# A nanobody against a DUF4844 domain protein

The nanobody covered a largely helical surface of a DUF4844 domain-containing protein from Caulobacteraceae, where acidic side chains lay beside nonpolar patches and flanking loops. All structures and binding outcomes here were computed, and none was measured.

Target: MESYLIDPPADVIQRLDDLLATPKFAADGVLYSGIGDQVAREAAEAIVNAAIAKVRDIIGEPTNSTTVLEIFKAGLQRLDLMDTEDRERAACHIEEIMDCIGLESSQGLLNAFVYGFDVSDLAP

Starting nanobody: QVQLVESGGGVVQTGDSLMLSCTVSGHTSSVKGMGWFRQTPRKQREFVAAIKWSTGSTIYGNSVKGRFTVSRDNAKNMVYLRMNSLKPEDTAVYFCAVARSWIDGNPPEERYAYWGQGTQVTVSS

The two are predicted to dock like this:
């Protein structure tokens, strides 16, 4: 994985705090059915929220992309037993962290998690 | 439910420009991105262009890069495809679609959950 310094927006802490407050893995009625068991949903949410909090703790100082990707990998490994739809949603939540901090690519980490292998590029 | 309606198709000549519109309605807060696809009777559906809803980042298929531009109007829940320098090979039914996820780039076609009815574009020699 390529290491470089992340250049976050000035309001990165507010963005991460807003994201912490947003429900995760809940059904949205149209595109995602949600984790049905509430205990399992809350456990998965806590894992994503822990990743957000760890990123929040470090992003106020110069931060390498690989440090953040290691935080994501550790969180995603705890979600390894989820079905494909839930893995995809977890990856979407991590993508939202990336948007908050200005990290443009997971360098294949998120797609590998969703599919369990190296994922081909989706753009032709 | 999310509903999509394409418009702006028609018959044009080689070299012309055309703009397609896609109106998105219903429960739109869940949209992560929008894609344009096209299909002829003899081929699989081809990816044309996509736009990430949150950031406006765009991706283009190789056959249209430099000629087509995708854009959005979040306030109107509309997505546009501006097609310049049209060729007979661009003749197709054009579909817009809603992506349920955006992960490191344009989702695979199976991640597009809701599709419009399509609008015909015909480019004469």

Numbering is sequential along each chain. Each variant was built on the best design so far, called the baseline, and compared with it.

## 1. Asp104→Glu

In the binder's CDR3, Asp104 hydrogen-bonded to target Ser106 and made a backbone hydrogen bond with target Glu95, despite their like charges. Predicted binding weakened with glutamate. It kept those bonds and reached target Leu110, while binder Ser101 lost its packing on target Glu88. The longer side chain may have nudged the loop.

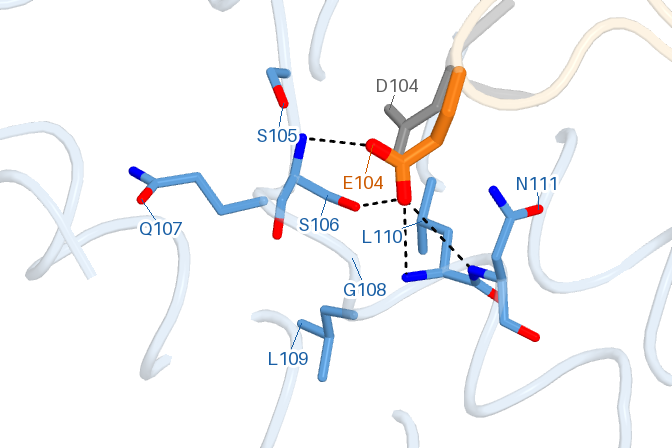
Asp104→Glu near target Ser106 and Leu110, with the old side chain gray, the new one orange and target residues blue. Here and below, any dashes link polar atoms that lie close in one sampled model; the discussion ignores those that don't recur across predictions.

## 2. Pro108→Met

CDR3's Pro108 only grazed target Tyr115. The methionine variant was expected to bind more strongly and became the baseline. Met108 packed on the tyrosine, and binder Trp102 and Ile103 gained contacts with target Glu95, although binder Lys52 lost its salt bridge there. A longer, flexible nonpolar side chain probably suited the aromatic ring.

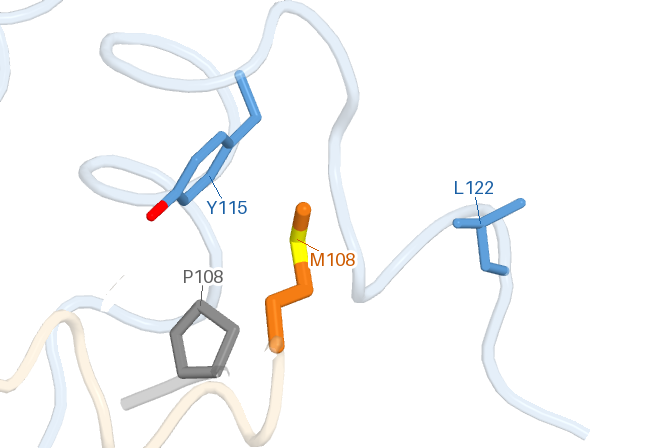
Pro108→Met with target Tyr115 and Leu122.

## 3. Ser101→Phe + Ile103→Phe

In CDR3, Ser101 hydrogen-bonded to target Glu88, and Ile103 packed on target Ala91, Leu110 and Asn111. This variant underperformed the baseline in the prediction. Phe103 additionally reached target Cys92 and Val114, but Phe101 could not keep the serine's hydrogen bond, and binder Asp104 lost its backbone bond to target Glu95. The rings may have crowded the loop, though neither can be blamed individually.

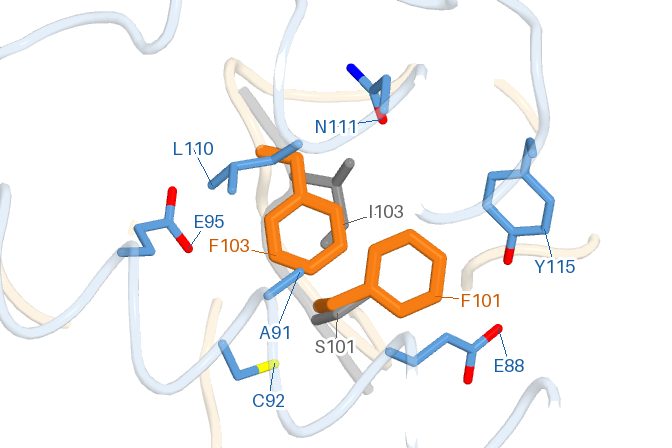
Ser101→Phe + Ile103→Phe near target Glu88, Ala91, Cys92 and Leu110.

## 4. Asn106→Ser

CDR3's Asn106 packed against target Asn111 and hydrogen-bonded to it. The computed verdict on serine was strongly detrimental. It held no steady contact, and binder Ile103 lost its backbone bond to target Glu95. Serine was probably too short to replace the amide.

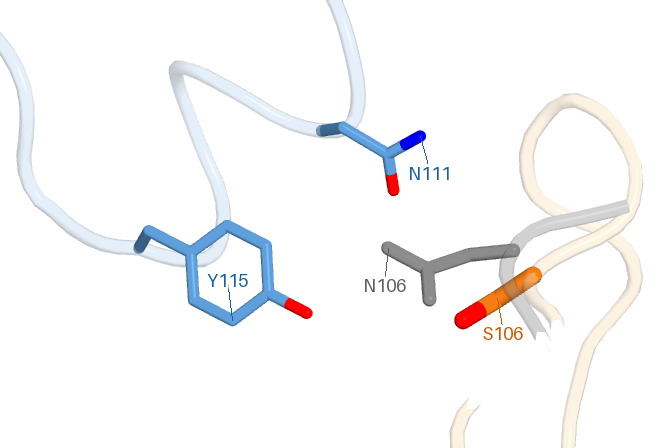
Asn106→Ser with target Asn111 and Tyr115.

## 5. Gly33→Ala + Ser101→Ala

Gly33 in CDR1 had no steady target contact, while CDR3's Ser101 bonded to target Glu88. Together the alanines made the modelled binder stickier, and both were carried forward. Ala33 stayed off the target, Ala101 merely brushed target Glu88 and Cys92, and binder Val98 gained packing on target Leu31. The serine's hydrogen bond was evidently dispensable here. The alanines may have steadied the loops, but their contributions cannot be separated.

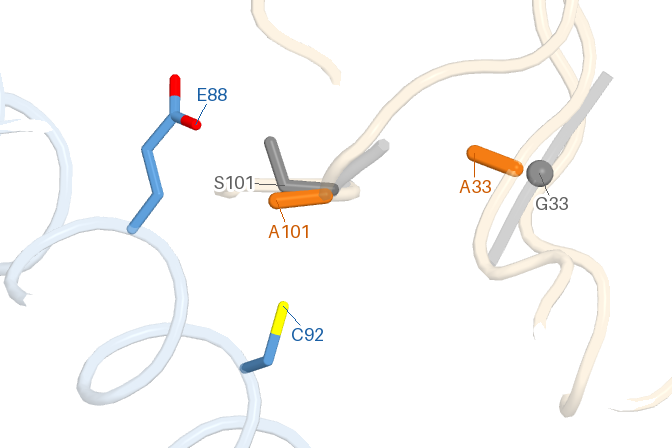
Gly33→Ala + Ser101→Ala, with target Glu88 and Cys92.

## 6. Asn106→Leu

Binder Asn106 still hydrogen-bonded to target Asn111 in the new baseline. The leucine variant was predicted to bind far worse. Leucine is close to asparagine in size but cannot hydrogen-bond through its side chain, and it made no lasting contact. Taken with serine, this suggested that the position needed both reach and polarity.

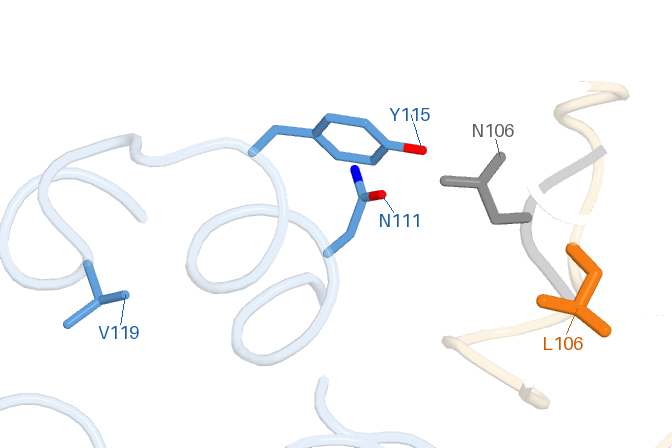
Asn106→Leu with target Asn111, Tyr115 and Val119.

## 7. Asp104→Glu

Binder Asp104 retained its bonds to target Glu95 and Ser106. On this baseline, computed binding weakened with glutamate. It added a hydrogen bond to target Ser105, but binder Ile103 lost its backbone bond to target Asn111, and binder Asn106 its packing there. The extra methylene again seemed to disturb the neighbors.

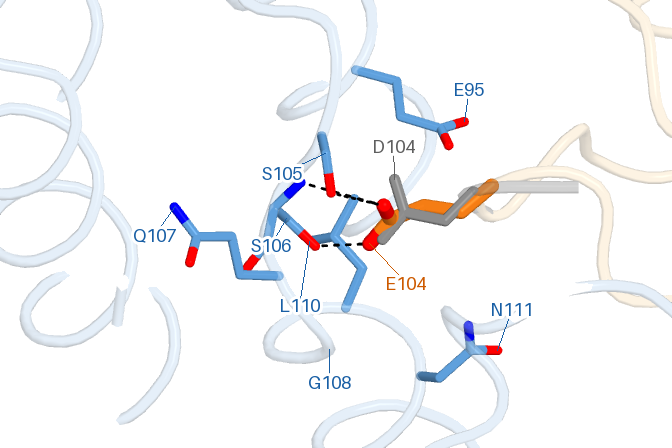
Asp104→Glu near target Glu95, Ser105, Ser106 and Asn111.

## 8. Trp102→Asp + Asp104→Asn

In CDR3, Trp102 packed on target Glu95, while Asp104 bonded to that residue and target Ser106. Much weaker binding was expected of this variant. It had no reliable docked position, so its contacts could not be read. Replacing a large ring with a carboxylate beside an acidic helix was a plausible cause, but neither change was tested alone.

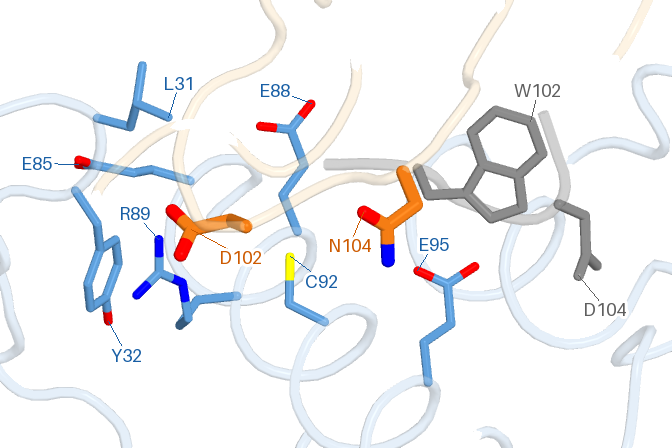
Trp102→Asp + Asp104→Asn laid onto the baseline pose, near target Glu88, Arg89, Cys92 and Glu95.

## 9. Arg111→Pro

CDR3's Arg111 packed on target Tyr115. With proline, the modelled binder fell far short of the baseline. Pro111 made no steady contact, binder Trp102 left target Glu95, and binder Ile103 lost its backbone bonds to target Glu95 and Asn111. Proline restricts the backbone and lacks an amide hydrogen, so it probably distorted the loop.

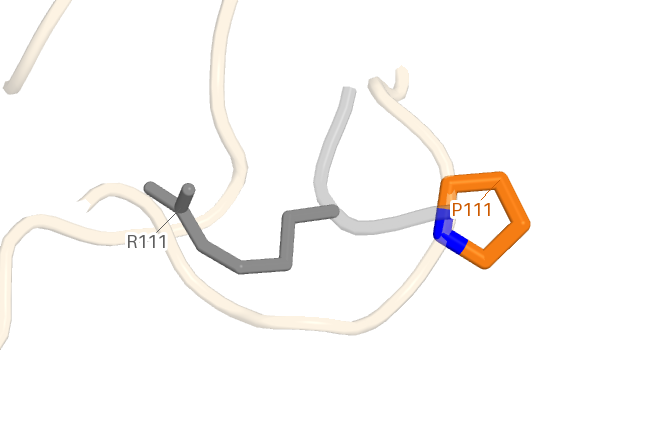
Arg111→Pro, with the old binder laid onto the new pose and no target residue close enough to draw.

## 10. Ser57→Glu + Tyr114→Met

Ser57 in CDR2 had no steady contact, whereas CDR3's Tyr114 packed on target Val30 and Leu31 and hydrogen-bonded to the Val30 backbone. The pair was predicted to be detrimental. Met114 only skimmed target Leu31, and Glu57 lay at the fringe of target Glu104. Losing the tyrosine's ring and hydroxyl could explain this, though the added negative charge may have contributed.

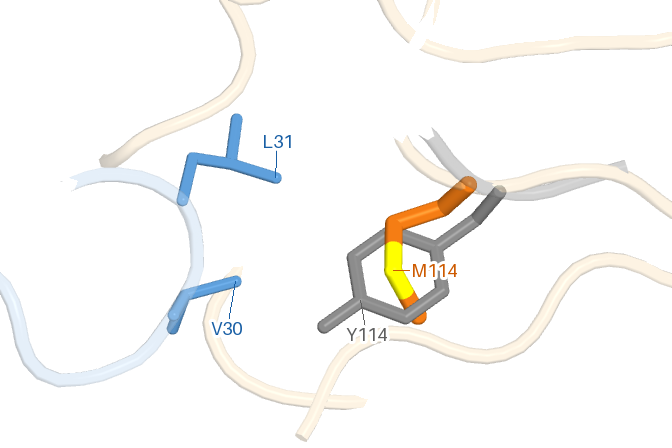
Tyr114→Met with target Val30 and Leu31.

## 11. Asn106→Ser

Binder Asn106 remained paired with target Asn111. On this baseline, serine made the modelled binder far less sticky. It scarcely reached target Asn111, and binder Ile103 lost its backbone bond to that residue. A salt bridge gained between binder Arg111 and target Glu88 apparently could not compensate.

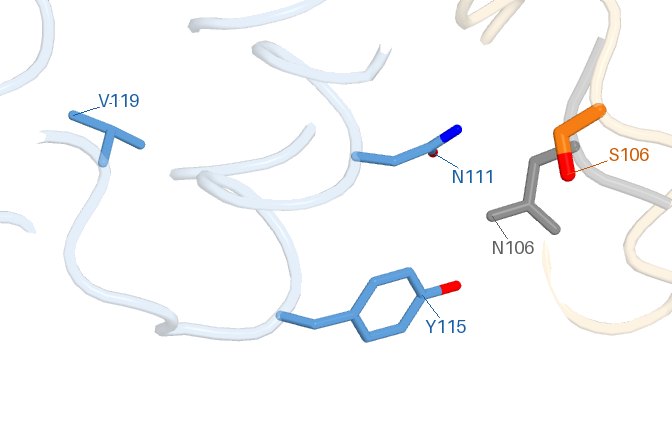
Asn106→Ser with target Asn111, Tyr115 and Val119.

## 12. Ser57→Gly + Arg100→Lys

CDR2's Ser57 had no steady partner, and CDR3's Arg100 formed a salt bridge with target Glu88. This variant was predicted to bind worse. Gly57 stayed clear of the target, while Lys100 kept the charge but lost the bridge. Arginine's longer reach and broad guanidinium group probably suited the glutamate, although the glycine might also have loosened CDR2.

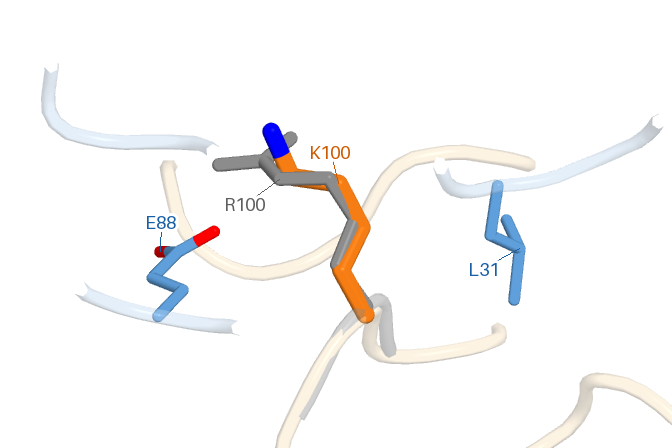
Arg100→Lys with target Leu31 and Glu88.

## 13. Arg111→Leu

Binder Arg111 lay against target Tyr115, with no salt bridge in this baseline. Predicted binding improved with leucine, and the change was kept. Leu111 packed on target Glu88 instead, perhaps against the nonpolar stem of its side chain. Since arginine proved dispensable, the earlier proline result more likely reflected backbone strain than lost charge.

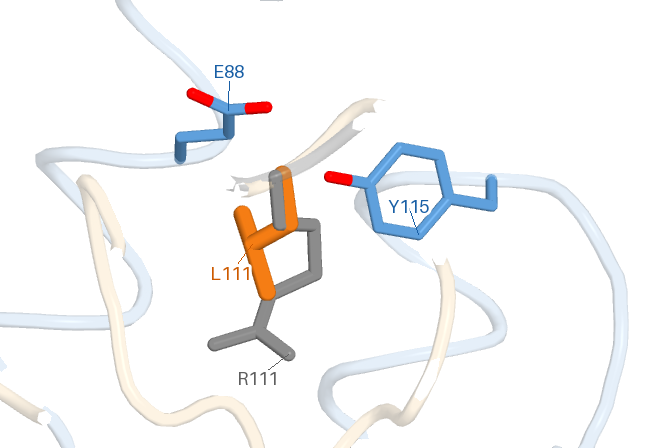
Arg111→Leu with target Glu88 and Tyr115.

## 14. Ser54→Ala

CDR2's Ser54 hydrogen-bonded to target Asp99. The alanine variant was expected to bind on par with the baseline, which stayed in place. Ala54 made only glancing contact, while binder Thr55 gained packing on the aspartate. Either the hydrogen bond was worth little or the neighbor made up for it.

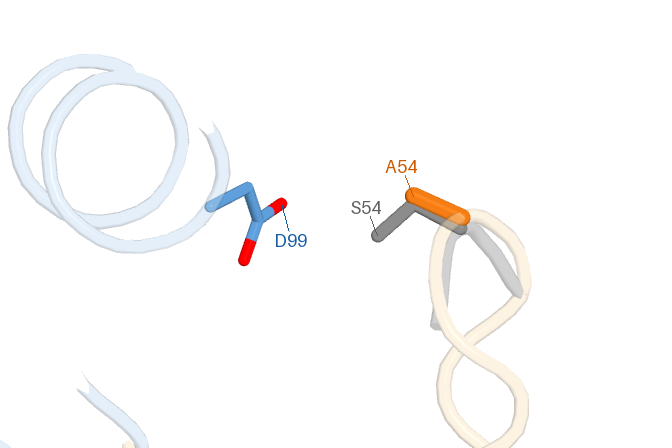
Ser54→Ala with target Asp99.

## 15. Ser30→His

CDR1's Ser30 packed on target Asp28. With histidine, the modelled binder performed much like the baseline, and the change was not kept. His30 packed on the same aspartate, suggesting room for a larger side chain but little to gain from it.

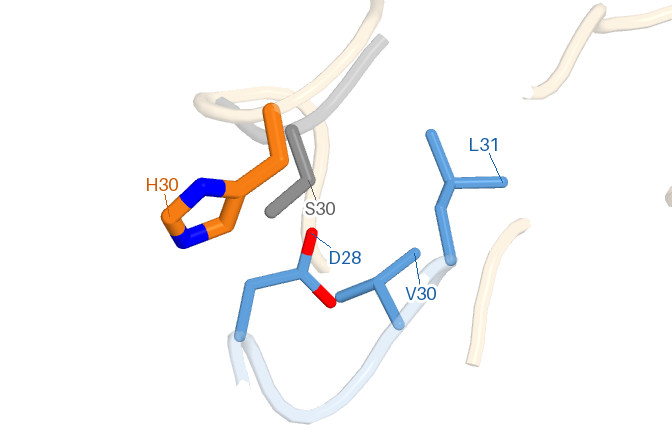
Ser30→His with target Asp28, Val30 and Leu31.

## What this target wants

The best design, variant 13, carried Gly33→Ala + Ser101→Ala + Pro108→Met + Arg111→Leu and was predicted to bind far better than the starting nanobody, with a confidently modelled interface.

Final nanobody: QVQLVESGGGVVQTGDSLMLSCTVSGHTSSVKAMGWFRQTPRKQREFVAAIKWSTGSTIYGNSVKGRFTVSRDNAKNMVYLRMNSLKPEDTAVYFCAVARAWIDGNPMEELYAYWGQGTQVTVSS

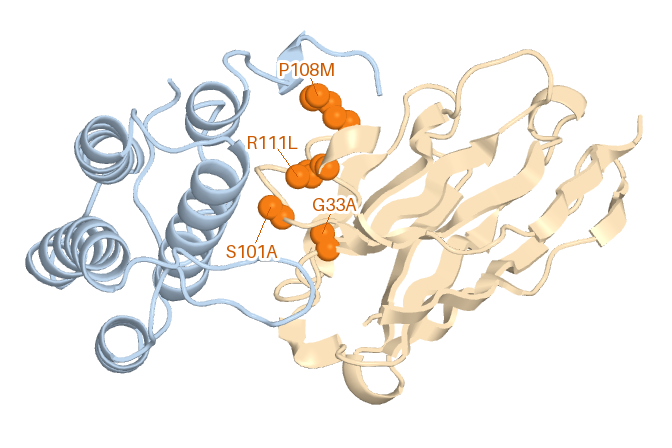
The final complex, with the target pale blue, the binder pale orange and the changed side chains as orange spheres.

The predictions favored an interface carried mainly by CDR3. The clearest preferences were for the binder's Asn106 amide against target Asn111 and its short Asp104 against target Ser106. They also supported keeping binder Arg100 on target Glu88, Trp102 on target Glu95, Ile103 on the patch around target Ala91 and Leu110, and Tyr114 on the target's Val30–Leu31 loop, although those positions were only changed in pairs.

Nonpolar side chains were favored at binder positions 108 and 111, even though Met108 held no steady contact in the final model, as were alanines at 33 and 101 together. Binder Lys32 and Lys52 met target Glu96 and Asp99 but went untested, while positions 30 and 54 tolerated the changes tried.

The predictions argued against shortening the binder's Asn106 or making it nonpolar, lengthening Asp104, placing proline at 111, putting phenylalanine at both 101 and 103, or combining Asp102 with Asn104. An added contact tended not to help when neighboring CDR3 residues lost theirs.